Target, PBS lyase from Calothrix sp. 336/3: MALSNESDENLSRRAIQSKEDAMEAWQKWLSWGENDKVGAALIDKIASFGLGDPEIIEFLEGRTTSGIPMIRLAASDALTRLAAQGDVLAIAASQRCQKHHRL

Starting antibody Fv, each chain numbered sequentially: VH: EVQLQQSGTVLARPGASVKMSCKASGYTFGDYNIHWVKQRPGQGLEWIGTIGMGFPLTSYNQKFKGKAKLTAVTSASTAYMEVSSLTNEDSAVYYCTRRQQRNGVLRVYWGQGTSVTVSS VL: DVLMTQTPLSLPVSLGDQASISCRSSQSLLDDDGDNSLEWYLQKPGQSPKLLIYKASNRNSGVPDRFSGSGSGTDFTLKISRVEAEDLGVYYCFQSKENPTFGGGTKLEIK

The two are predicted to dock like this:
């Protein structure tokens, strides 16, 4: 897997056809990206492959404690949507995130 | 006050493996990749690979595929690199590094390095 | 892989001299935004590398203005207008346009 520098604009326009494509774009954004809106959009793209995928659910749960507000919110929203679709792992992850975020 | 604290010096025998650590503090560990860099005594820098957090997505320099294995434990804010089948060519200082690019400004943080000596 | 060739390998100077270090890449380092994915690092003995210049010409915070980077595409130069003792060490160029690679290094040392 190549780790080439790719602009935020190109990452946001990338044709993402698989889980692997989405995760490659995410790794490039983590390495070189500057625009948090692009990062959040990549979270949504990754989540679109997440129904029934424990690895994506775990990834999204990890992003709910991001220090980057747009990433944190996108991850929480994605888990809520997957939970609403009946994904058992997303339901459990969403419940854990609610407990951690209680003051 | 981002810090990357690496594990201590390793003396190893040929054929063994070593697993070294890079503990991060001062930021949310999963927000940035960890890159690993090798430097043999008196020589230049080589990129080994990069690990993304929370999902085992790794990119390796082809030279190090099968030699190095990158992992991470998010709950411990720690990245690991295991170097296997050690030879004298693996004697080096190994660095972990993290990059942050925001608003056109780049910041790069380096660990202090882990020295590995493989005695024949 | 992108090959990064630095010259010279060793650069002996007197304090106060100007120093010039060249880095050539085997392919263009311009990214999609028109920025060069090229950095310069200084490594002093026993220390981790430290970022001096990014995007070919941007000085990192705290780097004195006697350091300047220039070039685009495949040919890049780091200049130090007046070498001081704290500038001695090994300089590396680094590219991230493709899988990251470093130049071979240039040792800046006293004559």
């Amino acid at each position: 897997m190549a780790l080439s520098n790719e602009s935020d604009e190109n990452l946001s326009r990338r044709a993402i056809q698989s889980k692997e494509d989405a995760m490659e774009a995410w790794q490039k954004w983590l390495s070189w990206g500057e625009n948090d809106k692009v990062g959040a959009a990549l979270i949504d793209k990754i989540a679109s492959f997440g129904l029934g995928d424990p690895e994506i659910i775990e990834f999204l749960e990890g992003r709910t404690t991001s220090g980057i507000p747009m990433i944190r919110l996108a991850a929480s929203d994605a888990l809520t949507r997957l939970a609403a679709q009946g994904d058992v792992l997303a339901i459990a992850a969403s419940q854990r995130c609610q407990k951690h975020h209680r003051l | 006050e981002v810090q990357l604290q690496q594990s201590g010096t390793v003396l190893a025998r040929p054929g063994a493996s070593v697993k070294m650590s890079c503990k991060a503090s001062g930021y949310t560990f999963g927000d940035y990749n960890i890159h690993w860099v090798k430097q043999r005594p008196g020589q230049g820098l080589e990129w080994i690979g990069t690990i993304g957090m929370g999902f085992p997505l790794t990119s390796y320099n082809q030279k190090f595929k099968g030699k190095a294995k990158l992992t991470a434990v998010t709950s411990a804010s720690t990245a690991y690199m295991e170097v296997s089948s050690l030879t004298n060519e693996d004697s080096a200082v190994y660095y972990c590094t993290r990059r942050q690019q925001r608003n056109g400004v780049l910041r790069v943080y380096w660990g202090q390095g882990t020295s590995v000596t493989v005695s024949s | 892989d992108v090959l990064m060739t630095q010259t010279p390998l060793s650069l002996p100077v007197s304090l106060g001299d100007q120093a010039s270090i060249s880095c050539r890449s085997s392919q263009s380092l311009l990214d999609d935004d028109g920025d060069n994915s090229l950095e310069w690092y200084l490594q002093k003995p026993g220390q981790s590398p430290k970022l001096l210049i990014y995007k070919a010409s941007n000085r990192n915070s705290g780097v004195p203005d006697r350091f300047s980077g220039s070039g685009s595409g495949t040919d890049f130069t780091l200049k130090i207008s007046r070498v001081e003792a704290e500038d001695l060490g090994v300089y590396y160029c680094f590219q991230s346009k493709e899988n990251p690679t470093f130049g071979g290094g240039t040792k800046l040392e006293i004559k």

Every structure and binding effect here is a computer prediction, not a measurement.

## Design 1

Q: With the starting antibody as the template, what does light-chain D33N do?

A: It is predicted to be tolerated, scoring level with the template, which stays. In CDR-L1, Asp33 only grazes target Ser7, and Asn33 grazes Ser7 and Glu9, so the charge seems to matter little here.

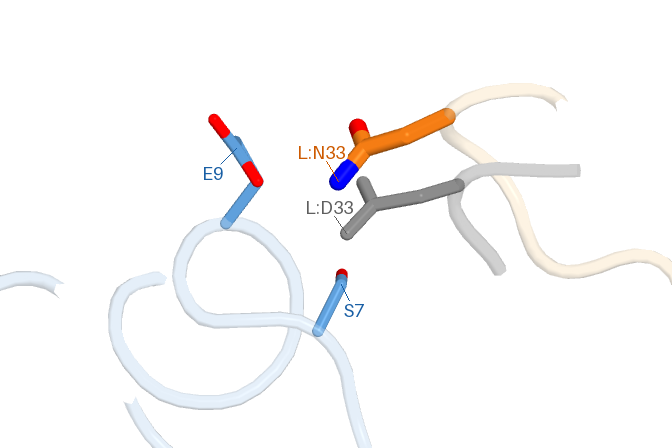
Light-chain D33N near target Ser7 and Glu9, with the old side chain gray, the new one orange and the target's residues blue. These views use one predicted model apiece and draw its polar contacts as dashes; only those that persist from model to model count as bonds in the text.

## Design 2

Q: How does light-chain K55A fare?

A: It is expected to reduce affinity and is dropped. Lys55 in CDR-L2 forms a salt bridge with target Glu34, whereas alanine makes no lasting contact. A new backbone hydrogen bond between light-chain Asn99 and target Leu3 apparently cannot replace that charge pair.

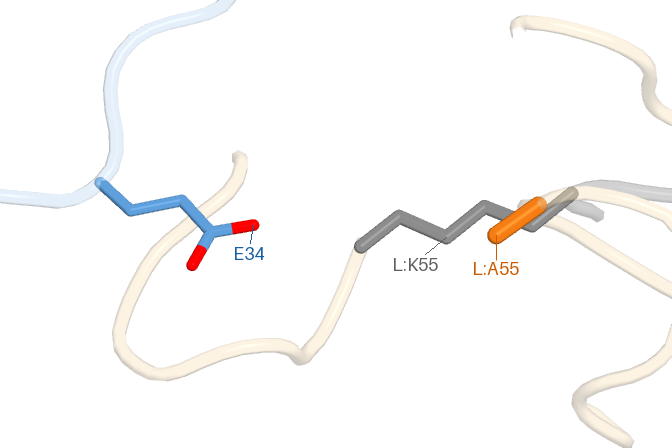
Light-chain K55A with target Glu34.

## Design 3

Q: What follows from heavy-chain D31Q/G104F with light-chain E98F?

A: This design scores below the template. In CDR-H1, Asp31 forms a salt bridge with target Arg63, hydrogen-bonds to Ser66 and the Gly67 backbone, and rests against Ile68. Neutral Gln31 keeps only Ser66 packing and adds a bond to the Gly62 backbone. Phe104 loses glycine's backbone bond to target Glu34, while position 98 stays peripheral. Either heavy-chain loss could explain the drop.

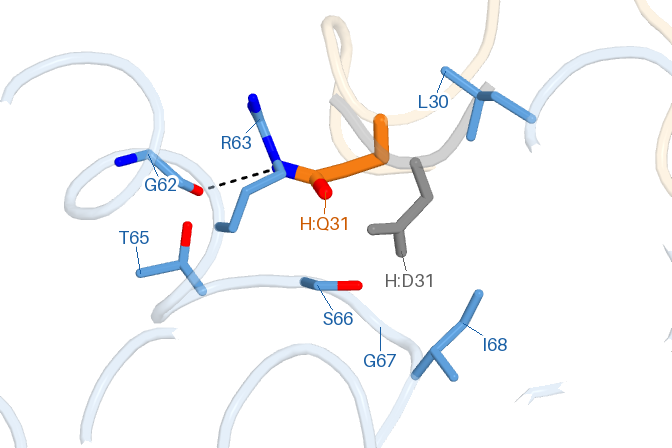
Heavy-chain D31Q with target Gly62, Arg63, Ser66, Gly67 and Ile68.

## Design 4

Q: And heavy-chain D31R/S59P with light-chain S37M?

A: They are predicted to be severely damaging, and the complex cannot be modelled reliably. Arg31 would face target Arg63 with a like charge. Proline and methionine also remove the serine hydroxyls at sites that hydrogen-bond to target Met1 and Gln27 (Ser59) and Asn5 (Ser37). Any of these may contribute.

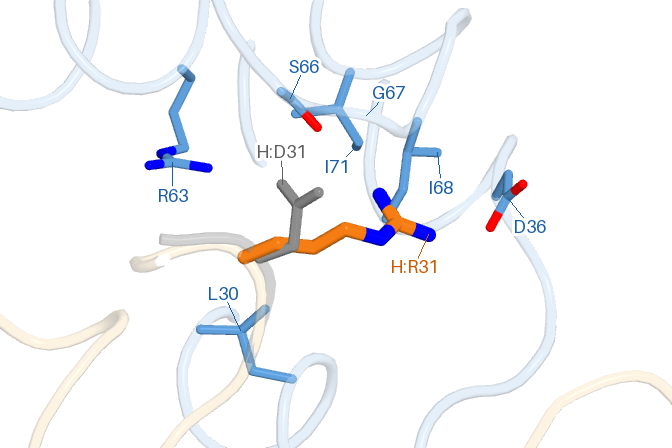
Heavy-chain D31R laid onto the template's pose, near target Arg63, Ser66 and Ile68.

## Design 5

Q: Does light-chain D32H change the prediction?

A: Expected affinity hardly moves, and the template stays. His32 in CDR-L1 still leans on target Asn10 but loses aspartate's hydrogen bond to it. Light-chain Ser96 gains one to target Asn5, which may compensate.

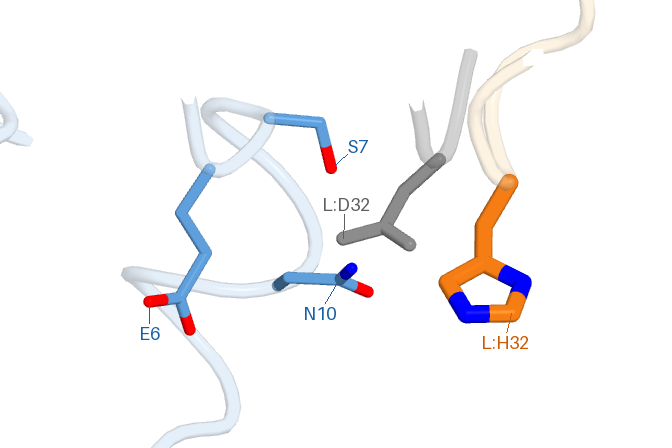
Light-chain D32H with target Glu6, Ser7 and Asn10.

## Design 6

Q: What comes of heavy-chain D31Y with light-chain D32L/N99W?

A: The result is a poorer predicted binder that docks differently. Tyr31 merely brushes target Gly67 and Ile68, without aspartate's polar network. Leu32 shifts from target Asn10 to Glu9, and Trp99 meets Gln27, Lys28 and Ser31 instead of Ala2 and Leu3. With the whole pose altered, no single cause stands out.

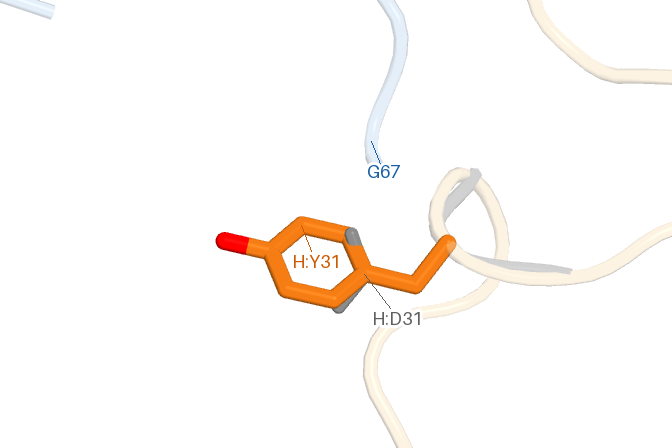
Heavy-chain D31Y near target Gly67, with the old binder laid onto the new pose.

## Design 7

Q: How do heavy-chain G54R/T58R and light-chain S37G compare with the template?

A: They score far below it, with no dependable pose. In CDR-H2, Gly54 lies just off target Phe59, and Thr58 off Met1 and Gln27. Two long, charged side chains may not fit there, and Gly37 gives up the hydroxyl that bonds to target Asn5.

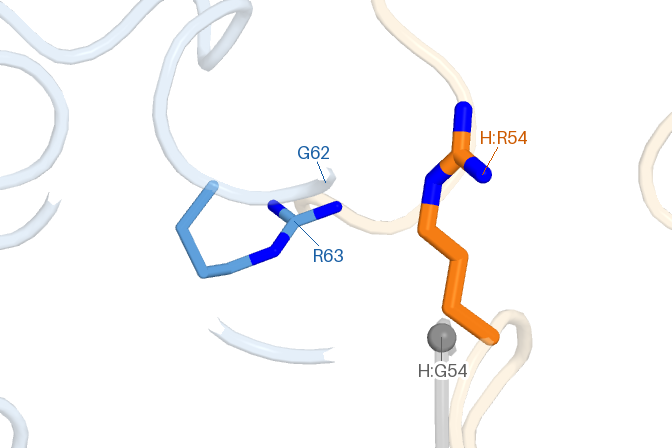
Heavy-chain G54R near target Gly62 and Arg63.

## Design 8

Q: What is the effect of heavy-chain T28I/F55V/G104R?

A: The set is predicted to be tolerated without gain and is not kept. Phe55 in CDR-H2 covers target Lys19, Met23, Glu55 and Phe59, while valine reaches only Glu55. Ile28 loosens contact with target Ser66, and Arg104 loses the backbone bond to Glu34. The contacts do not explain why these losses cost so little.

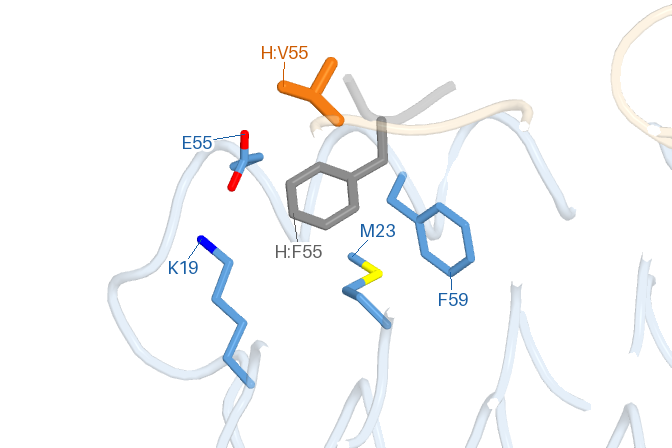
Heavy-chain F55V with target Lys19, Met23, Glu55 and Phe59.

## Design 9

Q: What does heavy-chain L106K do?

A: It is expected to enhance affinity, and this design becomes the template. Neither side chain at this CDR-H3 site holds a target contact, so the effect seems indirect. Heavy-chain Gln101 moves its hydrogen bond from target Glu34 to the Trp32 backbone, and Arg102 settles against Trp29, though backbone bonds to Glu34 and Asn5 disappear. Added positive charge may suit the acidic patch around target Glu34.

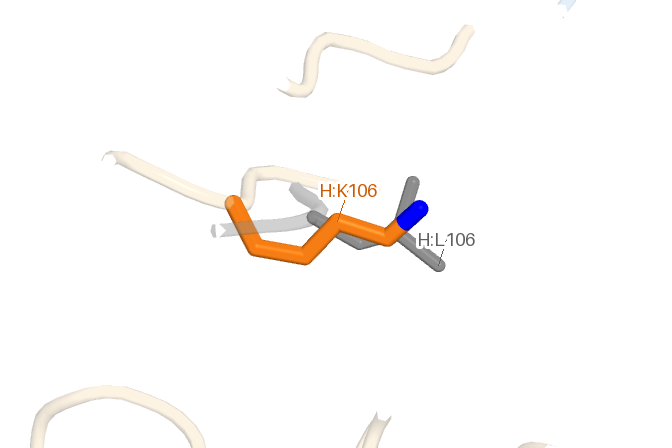
Heavy-chain L106K, with no target residue close enough to draw.

## Design 10

Q: How does heavy-chain G52F fare?

A: It is far inferior by the score. Gly52 in CDR-H2 scarcely meets target Gln27, whereas phenylalanine presses against Met1, Leu3 and Gln27. More contact need not help: the ring probably crowds a tight space.

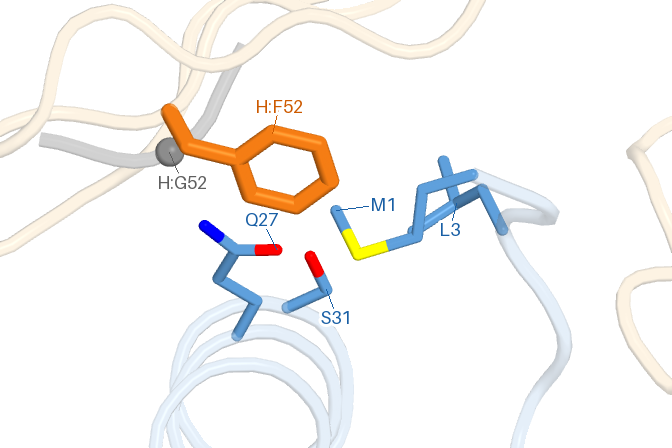
Heavy-chain G52F with target Met1, Leu3, Gln27 and Ser31.

## Design 11

Q: What about heavy-chain G30T/F55Y/R102I?

A: Together they are expected to reduce affinity sharply. Thr30 adds a hydrogen bond to target Arg63, and Tyr55 covers much the same surface as phenylalanine. Ile102 keeps target Trp29 but trades Glu34 for Ile68, which heavy-chain Asp31 no longer contacts. Losing positive charge beside Glu34 is one possible cause, though the contacts do not account for so large a fall.

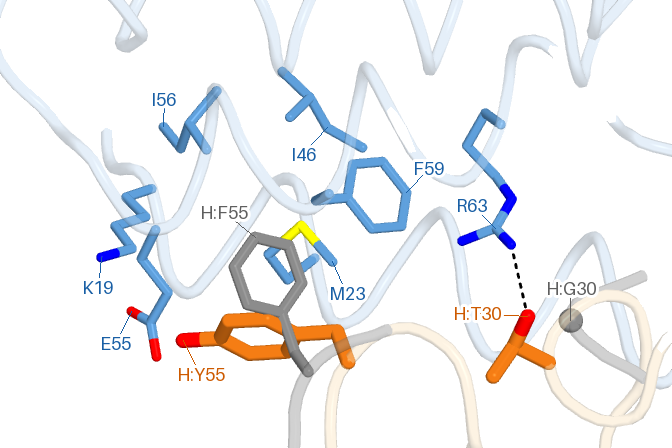
Heavy-chain F55Y/G30T with target Lys19, Met23, Glu55, Phe59 and Arg63.

## Design 12

Q: What happens with heavy-chain T28I/L57R and light-chain S37Y?

A: This is a better predicted binder and becomes the template. In CDR-H2, Arg57 exchanges leucine's packing on target Met1, Met23 and Gln27 for a salt bridge with Glu55, despite the like charge of nearby Lys19. Tyr37 in CDR-L1 replaces serine's hydrogen bond to target Asn5 with packing and reaches the Ser7 backbone with its hydroxyl. Ile28 rests on target Ser66. The credit cannot be divided among the three.

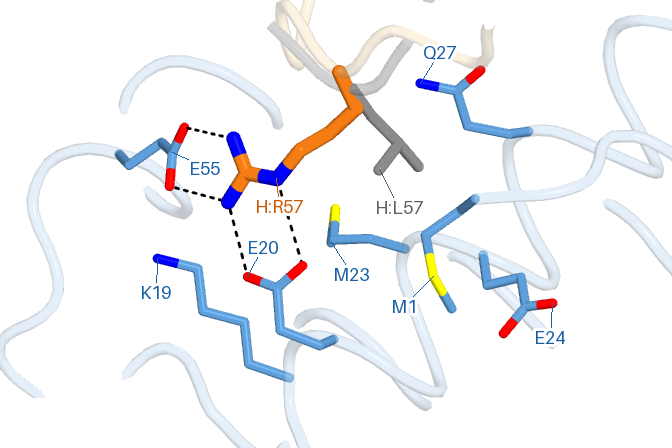
Heavy-chain L57R with target Lys19, Glu20, Met23, Gln27 and Glu55.

## Design 13

Q: How do heavy-chain D31Q and light-chain Y37F/F94K perform?

A: They score far below the template and yield no trustworthy complex. Gln31 lacks the charge that pairs with target Arg63, Phe37 lacks the hydroxyl that reaches Ser7, and Lys94 replaces a CDR-L3 ring lying against Trp32. Three separate contacts are probably weakened at once.

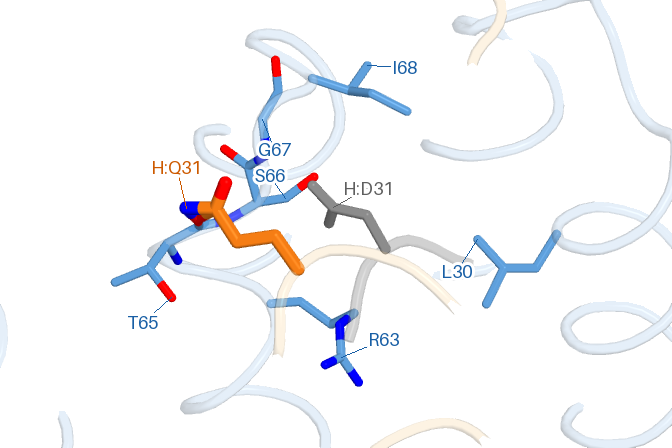
Heavy-chain D31Q with target Arg63, Ser66, Gly67 and Ile68.

## Design 14

Q: What results from heavy-chain Q101K/R102I with light-chain Y37D?

A: The combination is predicted to be highly damaging. Lys101 still touches target Glu34 but loses glutamine's hydrogen bond, and Ile102 loses arginine's faint contact there. Short Asp37 hardly reaches target Asn5 and misses Ser7. Heavy-chain Lys106 gains a salt bridge to Glu34, apparently too little to compensate.

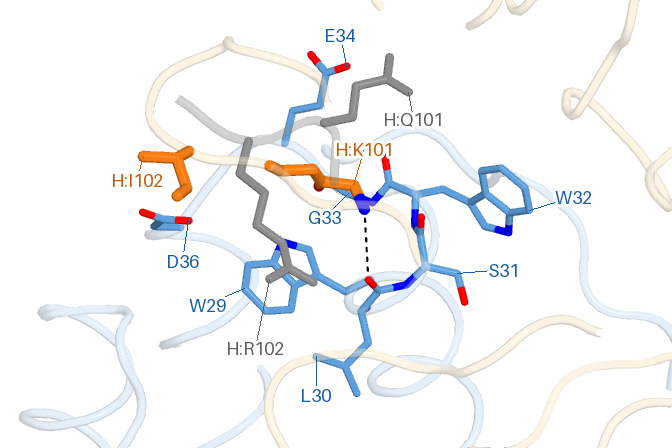
Heavy-chain Q101K/R102I with target Trp29, Trp32, Glu34 and Asp36.

## Design 15

Q: What does heavy-chain G52S do?

A: It scores about level with the template, which stays. Serine hydrogen-bonds to target Gln27, which glycine only skims, while heavy-chain Gln101 loses its bond to target Glu34. The site seems to have room for a small side chain, unlike the phenylalanine tried earlier.

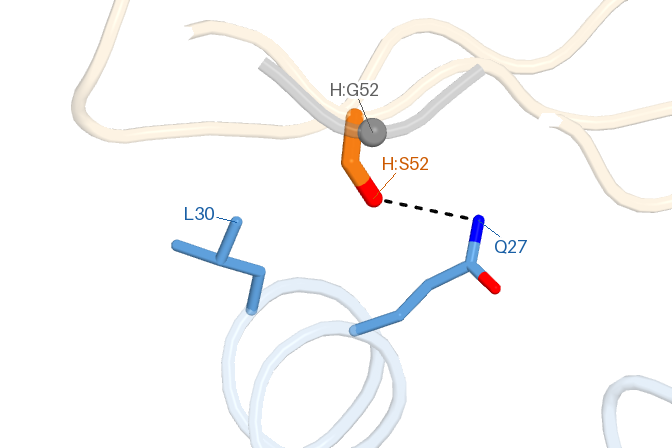
Heavy-chain G52S with target Gln27 and Leu30.

## Design 16

Q: And heavy-chain G52S/G54K/R102Y?

A: This is a much poorer predicted binder, whose pose is uncertain. G52S alone is neutral, so suspicion falls on the other two edits. Lys54 puts bulk and positive charge near target Phe59 and Arg63, while Tyr102 removes positive charge near Glu34.

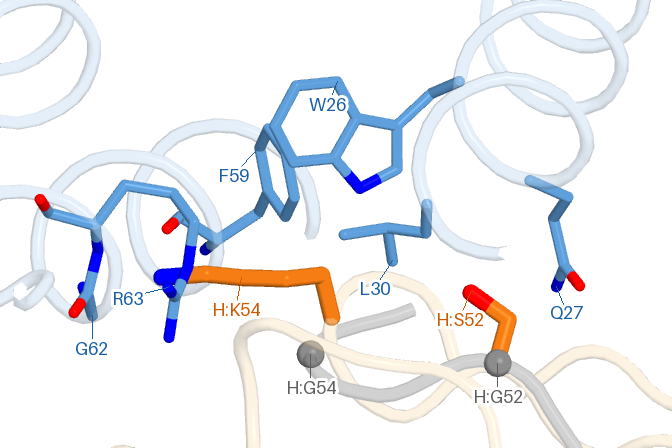
Heavy-chain G54K/G52S laid onto the template's pose, near target Gln27, Phe59 and Arg63.

## Design 17

Q: How does heavy-chain R99M compare?

A: It is inferior by the score. Arg99 in CDR-H3 lies against target Trp32, while methionine only brushes Ser31 and Trp32. Light-chain Phe94 also loses that tryptophan, although heavy-chain His35 picks it up. Arginine's flat, charged tip probably suits the indole ring better.

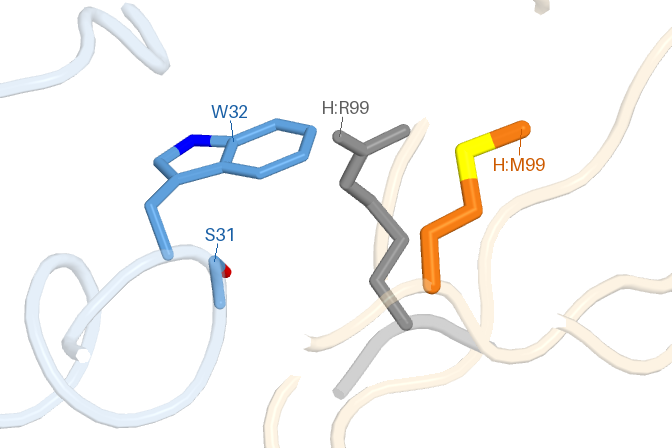
Heavy-chain R99M with target Ser31 and Trp32.

## Design 18

Q: What follows from heavy-chain F55L with light-chain D33N/N60A?

A: They are predicted to be advantageous and are kept. Leu55 retains target Glu55 and Phe59 but releases Met23, Ile46 and Ile56. Asn33 keeps the hydrogen bond to target Ser7 without aspartate's like charge beside Glu9, which may help, although D33N alone was neutral on the starting template. Position 60 in CDR-L2 has no lasting contact either way. Heavy-chain Arg57 and Gln101 gain packing on target Gln27 and Trp32, respectively, but no edit can be singled out.

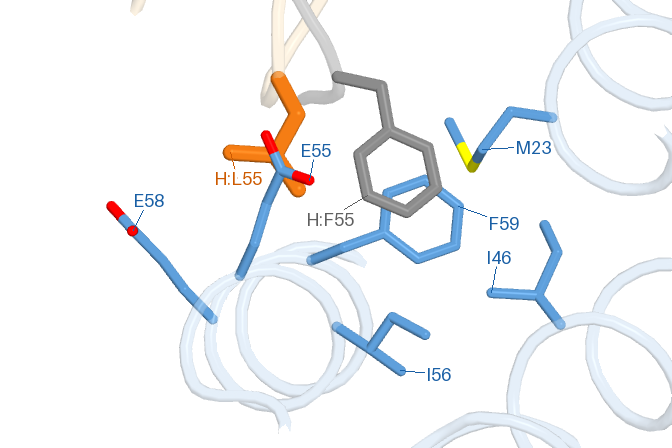
Heavy-chain F55L with target Met23, Ile46, Glu55, Ile56 and Phe59.

## The best design

Design 18 scores far above the starting antibody and has a confidently modelled interface. It carries heavy-chain T28I/F55L/L57R/L106K and light-chain D33N/S37Y/N60A.

Final sequence: VH: EVQLQQSGTVLARPGASVKMSCKASGYIFGDYNIHWVKQRPGQGLEWIGTIGMGLPRTSYNQKFKGKAKLTAVTSASTAYMEVSSLTNEDSAVYYCTRRQQRNGVKRVYWGQGTSVTVSS VL: DVLMTQTPLSLPVSLGDQASISCRSSQSLLDDNGDNYLEWYLQKPGQSPKLLIYKASNRASGVPDRFSGSGSGTDFTLKISRVEAEDLGVYYCFQSKENPTFGGGTKLEIK

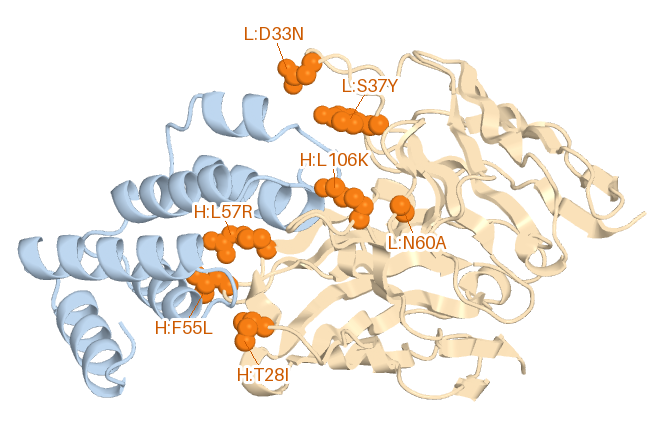
The final complex, target pale blue and binder pale orange, with side chains that differ from the start as orange spheres.

## What this target wants

The predictions favor positive charge around target Glu34 and Asp36, supplied in the final model by light-chain Lys55 and heavy-chain Arg102 and Lys106. They also favor heavy-chain Arg99 against target Trp32, joined by light-chain Phe94. Single edits support Lys55, Arg99 and Lys106.

Evidence from combined edits favors heavy-chain Asp31 facing target Arg63 and Ser66, heavy-chain Arg57 pairing with Glu20 and Glu55, and light-chain Tyr37 spanning Asn5 and Ser7. Heavy-chain position 55 accepts a smaller hydrophobic residue, and light-chain position 33 a neutral amide.

The predictions argue against bulk at heavy-chain position 52, where glycine or serine fits. Long basic residues at heavy-chain position 54 and replacements of heavy-chain Asp31 or Arg102 also look best avoided: every such design scores below its template, though always with other edits present.